# Shaping a Minibinder for Prefoldin Subunit 1

Prefoldin subunit 1 is part of prefoldin, a chaperone that delivers unfolded proteins to the cytosolic chaperonin. The site considered here combined a helical surface with an exposed β-strand edge, against which a 63-residue minibinder laid its fourth strand.

Target sequence: MAAPVDLELKKAFTELQAKVMDTQQKVKLADLQIEQLTKTKKHAHLTDTEVMMLVDETRMYEGVGRMFILQPKGVIHNQLLEKQRIAEEKIKELEQKKSYLERSVKEAEDNIREMLMARRAQ

Starting binder sequence: ELRIEVEEDEDGLIRLKMIDDDGEVIVTAIAEDDGTVIIAAKPDAEDNIEELYDALEEYEAQQ

The predicted pose of the binder on its target:
């Protein structure tokens, strides 16, 4: 009786420690991704600001490799707005992932607390 | 005659500007972080776009 209970509790603590380490790594990765997406939003906004300040006679091009594609200013503007929206959406998804990971660790901690309380009640 | 100025902000956004003798910007190139380059040129400076783009590529290769 005591030996099986002690082994189960030791296994639960080991699994919690692994879960905490795994969660810390995933949160760090999410934070790096959020930082990059935040820079993407900022850069797209700054580019859009500069584009919108250009005089009407200015011709706009999108360069991909050595190809320069003439684009209306309005098309460039909409592309930059969409880029910002997509980055913001991805940031929200990553923040939700972080929140889920944090709750998952707390649930594992609560499970161990319940196991400890059950042992004390015996 | 014509000069090229490179600007890079603290977040790494690269802008190149081609400036004439009067100090007027005639071509601008902005490098986005996804590899897209946005180019703005006065109508009479379209022949200068390739020169500015070459300068951007050279700058990025040195980073």
């Amino acid at each position: 009786m005591a030996a099986p209970v002690d082994l189960e509790l030791k296994k639960a603590f080991t699994e919690l420690q692994a879960k905490v380490m795994d969660t810390q790594q995933k949160v760090k990765l999410a934070d790096l991704q959020i930082e990059q997406l935040t820079k993407t939003k900022k850069h797209a906004h700054l580019t859009d600001t500069e584009v919108m300040m250009l005089v009407d006679e200015t011709r706009m091009y999108e360069g991909v490799g050595r190809m320069f594609i003439l684009q209306p200013k309005g098309v460039i503007h909409n592309q930059l707005l969409e880029k910002q929206r997509i980055a913001e959406e991805k940031i929200k998804e990553l923040e939700q992932k972080k929140s889920y990971l944090e709750r998952s660790v707390k649930e594992a901690e609560d499970n161990i607390r319940e196991m400890l309380m059950a042992r004390r009640a015996q | 005659e014509l000069r090229i100025e490179v600007e890079e902000d603290e977040d790494g956004l690269i802008r190149l500007k081609m400036i004439d003798d009067d100090g007027e910007v005639i071509v601008t190139a902005i490098a986005e972080d996804d590899g897209t380059v946005i180019i703005a040129a006065k109508p009479d400076a379209e022949d200068n776009i390739e020169e500015l783009y070459d300068a951007l590529e050279e700058y990025e290769a040195q980073q």

All structures and binding effects described here were computed predictions, and experiments might show otherwise. Each variant was made from the template, meaning the best design at that point.

## The strands, loops and binder helix

In the starting design, binder I30 rested on target T47, and binder V37 shared a backbone hydrogen bond with target G63. The predicted effect of I30P/V37I on affinity was detrimental. Both contacts survived, but binder T36 and I39 lost their packing on target E62 and Y61, respectively. Proline may have distorted the third strand, although neither edit was tested alone.

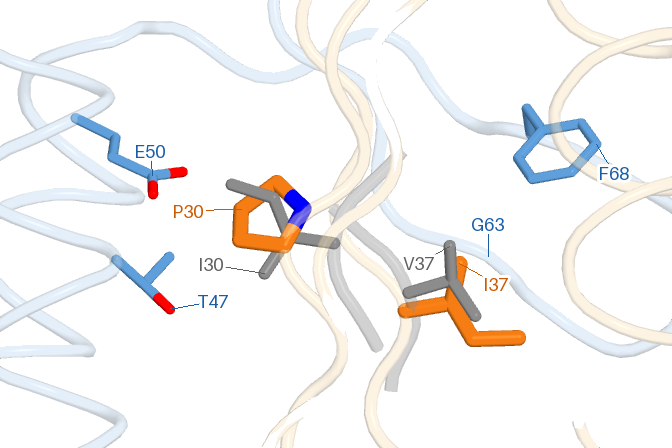
V37I and I30P near target T47, E50, G63 and F68, with old side chains gray, new ones orange and target residues blue. Only one of the repeated predictions is pictured each time, with dashes for its possible hydrogen bonds; a bond that most other predictions lack is treated as absent in the text.

E50L replaced a glutamate in the binder helix that formed a salt bridge with target R66. Benchmarked against the template, the variant ranked about equally for predicted binding. Leucine leaned on target F68 instead, so nonpolar contact may have offset the lost charge pair.

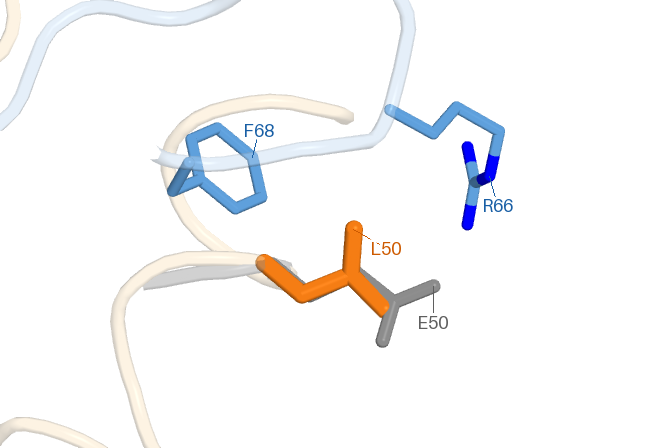
Binder edit E50L beside target R66 and F68.

G12N/D33E changed binder G12, which had no stable partner, and loop residue D33, which hydrogen-bonded to target T40 and paired with target K83. Relative to the template, the edits did not appreciably alter the modelled association. The longer E33 gave up K83 but reached target Q36, K39 and H43, apparently an even trade, while N12 only grazed the surface.

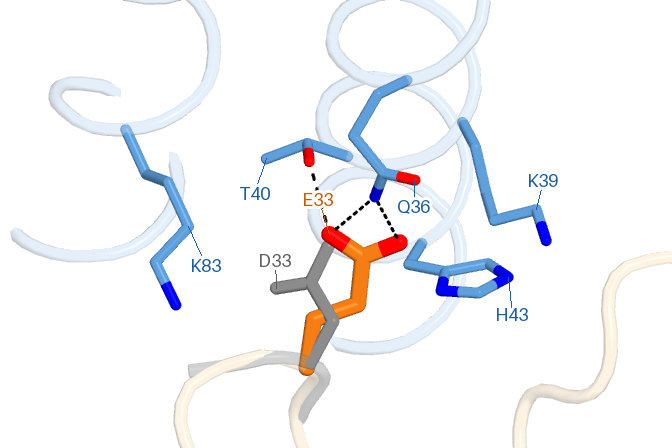
D33E among target Q36, K39, T40, H43 and K83.

E50Q altered the same helix glutamate that paired with target R66. Swapping it in was predicted to leave an about equally good binder, so the starting design remained the template. Like leucine, glutamine lay against target F68, suggesting that this particular salt bridge was dispensable.

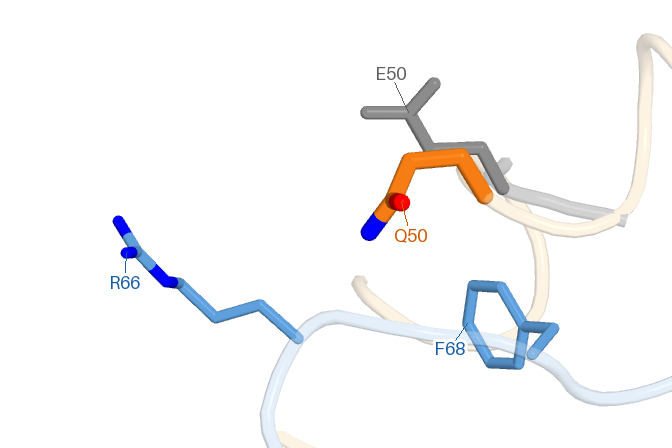
Binder edit E50Q beside target R66 and F68.

D33N/A41V neutralized the binder aspartate touching target T40 and K83, and enlarged an alanine whose backbone bonded to target R59. Together the edits raised predicted affinity, and this variant became the template. N33 packed against target H43 and hydrogen-bonded to it, while V41 kept the backbone bond and added contact with target R59 and Y61. This comparison alone could not apportion the credit.

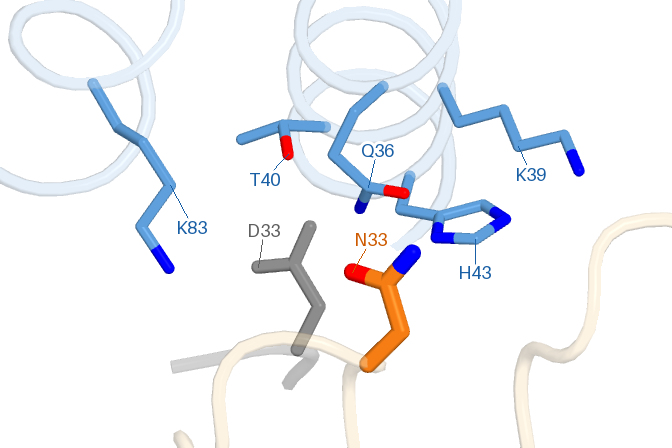
D33N among target Q36, K39, T40, H43 and K83.

## Around the target's strand edge

I49R put a charge where the binder helix lay on the rings of target Y61 and F68. The computed effect on affinity was unfavorable. Arginine retained only Y61, and binder I38 lost contact with target I76. A flexible, charged side chain probably covered the aromatic patch less well than isoleucine.

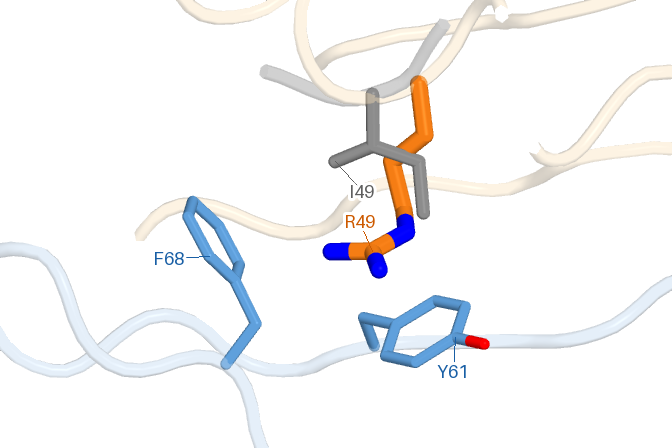
I49R beside target Y61 and F68.

I38A shortened a side chain on the binder's fourth strand that packed against target I76. Compared with the template, the variant ranked far lower for predicted binding. It could not be placed reliably on the target, leaving no new contacts to interpret. The isoleucine plausibly supplied a hydrophobic anchor that a methyl group could not replace.

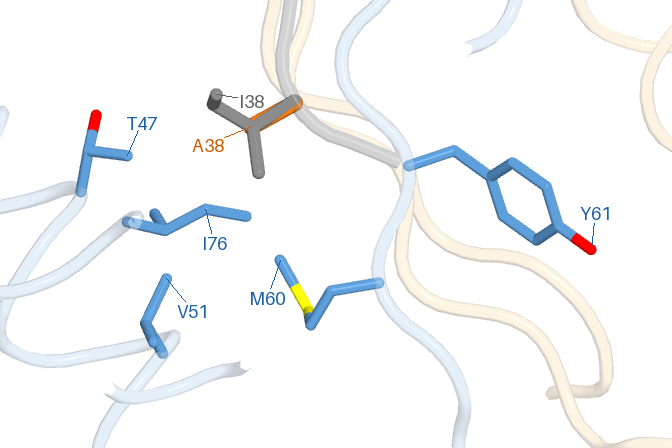
I38A with target T47, V51, M60, Y61 and I76.

E46R reversed the charge of a binder helix residue that formed a salt bridge with target R59 and a hydrogen bond with target Y61. The edit greatly weakened the modelled association. Arginine still touched Y61 but made neither polar interaction, and it was probably repelled by R59.

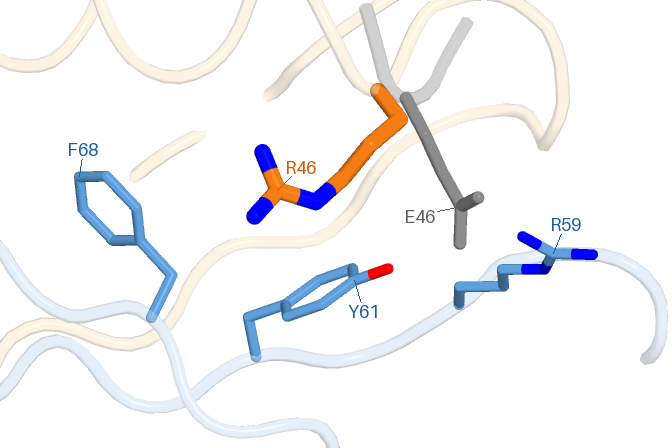
E46R near target R59, Y61 and F68.

## The binder's sheet and its margins

I30W enlarged the third-strand residue that now touched target T47 and E50. Swapping it in gave a stronger predicted binder, which became the template. Tryptophan kept both contacts, reached target V51 and hydrogen-bonded to target E50, while binder I38 regained contact with target L80. The broad ring likely covered the target helix more fully.

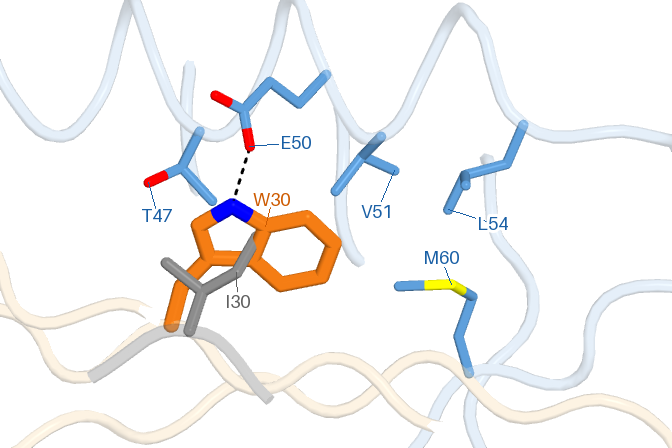
I30W against target T47, E50, V51, L54 and M60.

V41A undid an earlier edit, trimming the binder side chain that lay on target R59 and Y61. It left predicted affinity essentially unchanged, and the template kept valine. Alanine lost that packing but preserved the backbone bond. This suggested that D33N had supplied most of the earlier gain, although W30 was now also present.

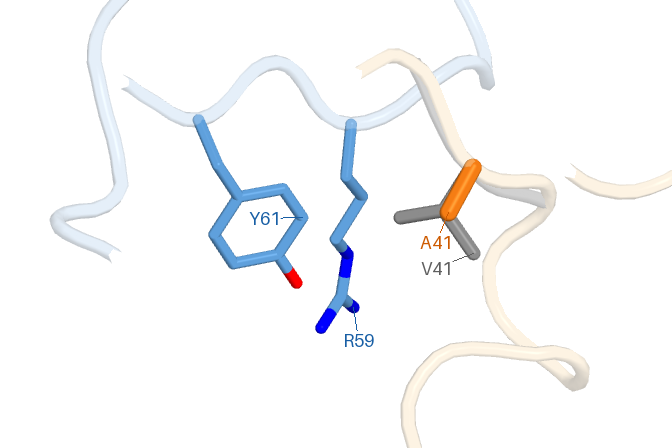
V41A beside target R59 and Y61.

T36N/P43A changed a binder threonine that brushed target K83 and a loop proline that rested on target E57. No appreciable effect on affinity was predicted. N36 made only glancing contacts and A43 had no lasting partner, so neither original side chain seemed essential.

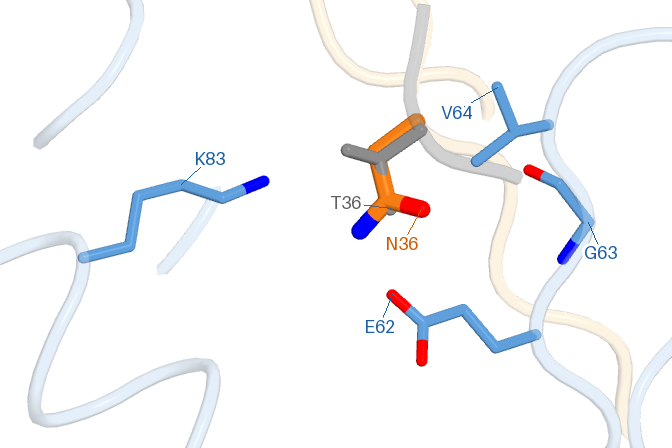
T36N near target E62, G63, V64 and K83.

G12E added an acid where the binder had only skimmed target H43. Benchmarked against the template, this variant ranked about level for computed binding. The glutamate formed a salt bridge with target K39, but such pairs often gain little when exposed to water, which may have been the case here.

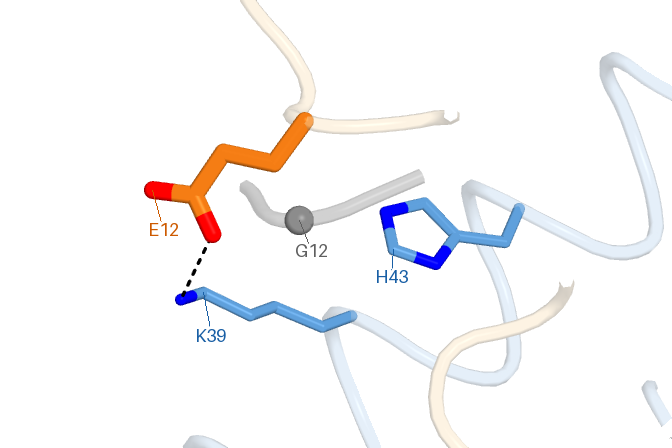
G12E beside target K39 and H43.

W30F/D44G altered the binder ring lying on target T47, E50 and V51, along with a loop aspartate that lacked a steady partner. The pair left the modelled association about the same, and the template kept W30 and D44. Phenylalanine covered the same residues without the hydrogen bond, suggesting that aromatic packing mattered more. G44 stayed free of the target, and binder E46 lost its contacts with target Y61 while keeping its salt bridge.

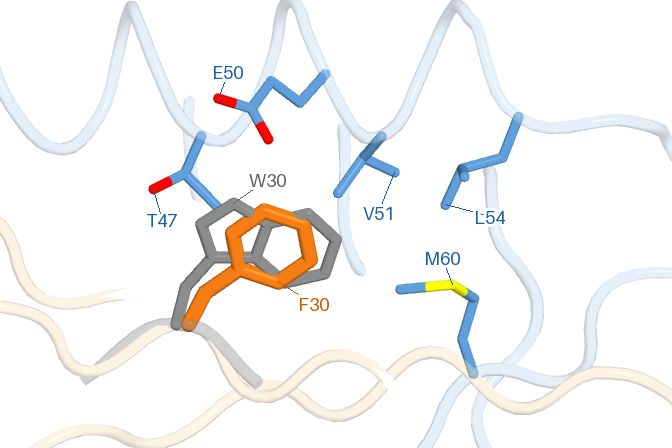
W30F against target T47, E50, V51, L54 and M60.

## The target's aromatic patch and helical face

I49W enlarged the binder isoleucine that covered target Y61 and F68. Swapping it in left a weaker predicted binder. Tryptophan touched both rings, and some contacts appeared elsewhere, but binder E46 lost its salt bridge to target R59 and its hydrogen bond to Y61. The extra bulk may have pushed this neighbor out of position.

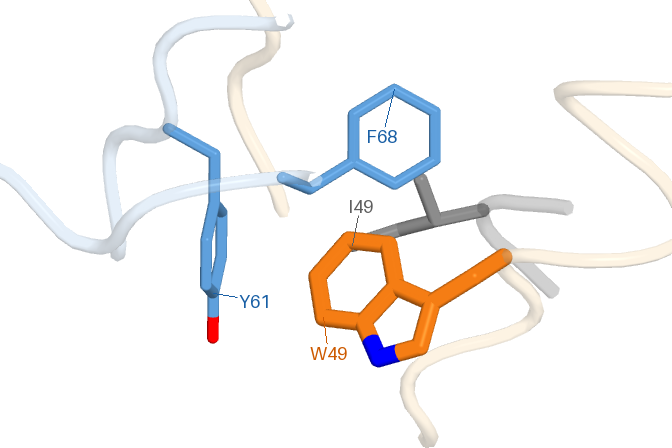
I49W beside target Y61 and F68.

I38L/E46R reshaped the binder side chain touching target I76 and L80, and again reversed the charge facing target R59 and Y61. The combination sharply lowered predicted affinity. Leucine kept both contacts and added target E62, whereas R46 had no stable partner. The earlier E46R result made the reversal the likely cause, leaving the effect of leucine alone unknown.

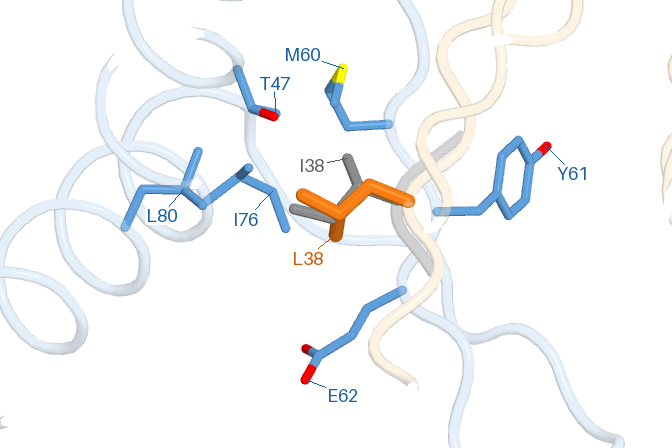
I38L with target T47, M60, Y61, E62, I76 and L80.

E32M replaced a third-strand glutamate that touched target H43 and hydrogen-bonded to target T47. The predicted effect on affinity was beneficial, and the edit was carried forward. Methionine settled against target H43 and A44. Binder N33 gained hydrogen bonds with target Q36 and H43, as did binder T36 with target K83. A flexible, nonpolar side chain was probably easier to bury against this helix than a carboxylate.

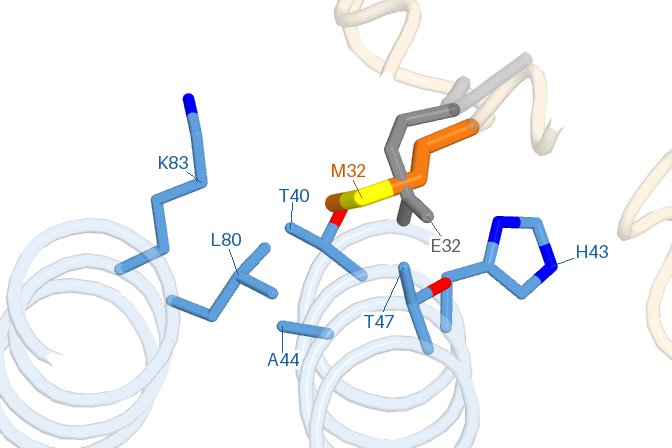
E32M among target T40, H43, A44, T47, L80 and K83.

## The interface as a whole

The best design overall carried I30W/E32M/D33N/A41V. Its interface was modelled with confidence, and it ranked far above the starting design for predicted binding.

Final binder sequence: ELRIEVEEDEDGLIRLKMIDDDGEVIVTAWAMNDGTVIIAVKPDAEDNIEELYDALEEYEAQQ

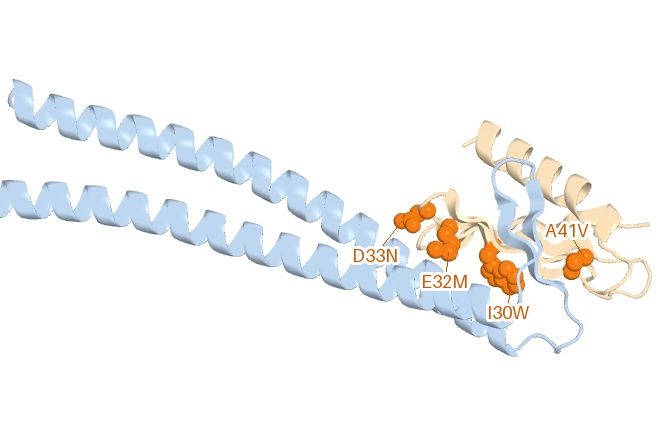
The final complex, with the target pale blue, the binder pale orange and side chains that differ from the start as orange spheres.

The predictions favored a binder that paired its backbone at positions 37, 39 and 41 with target G63, Y61 and R59. Around that pairing, they favored a substantial hydrophobic side chain at binder position 38, an acid at 46 facing target R59, and a compact nonpolar residue at 49 over target Y61 and F68. Against the target helix, they favored an aromatic ring at binder position 30, methionine at 32 and, less certainly, asparagine at 33.

Binder positions 12, 36, 41, 43, 44 and 50 tolerated the substitutions tried. The predictions argued most strongly against shrinking I38 to alanine or reversing the charge of E46. They also argued against arginine or tryptophan at 49, and possibly against proline at 30.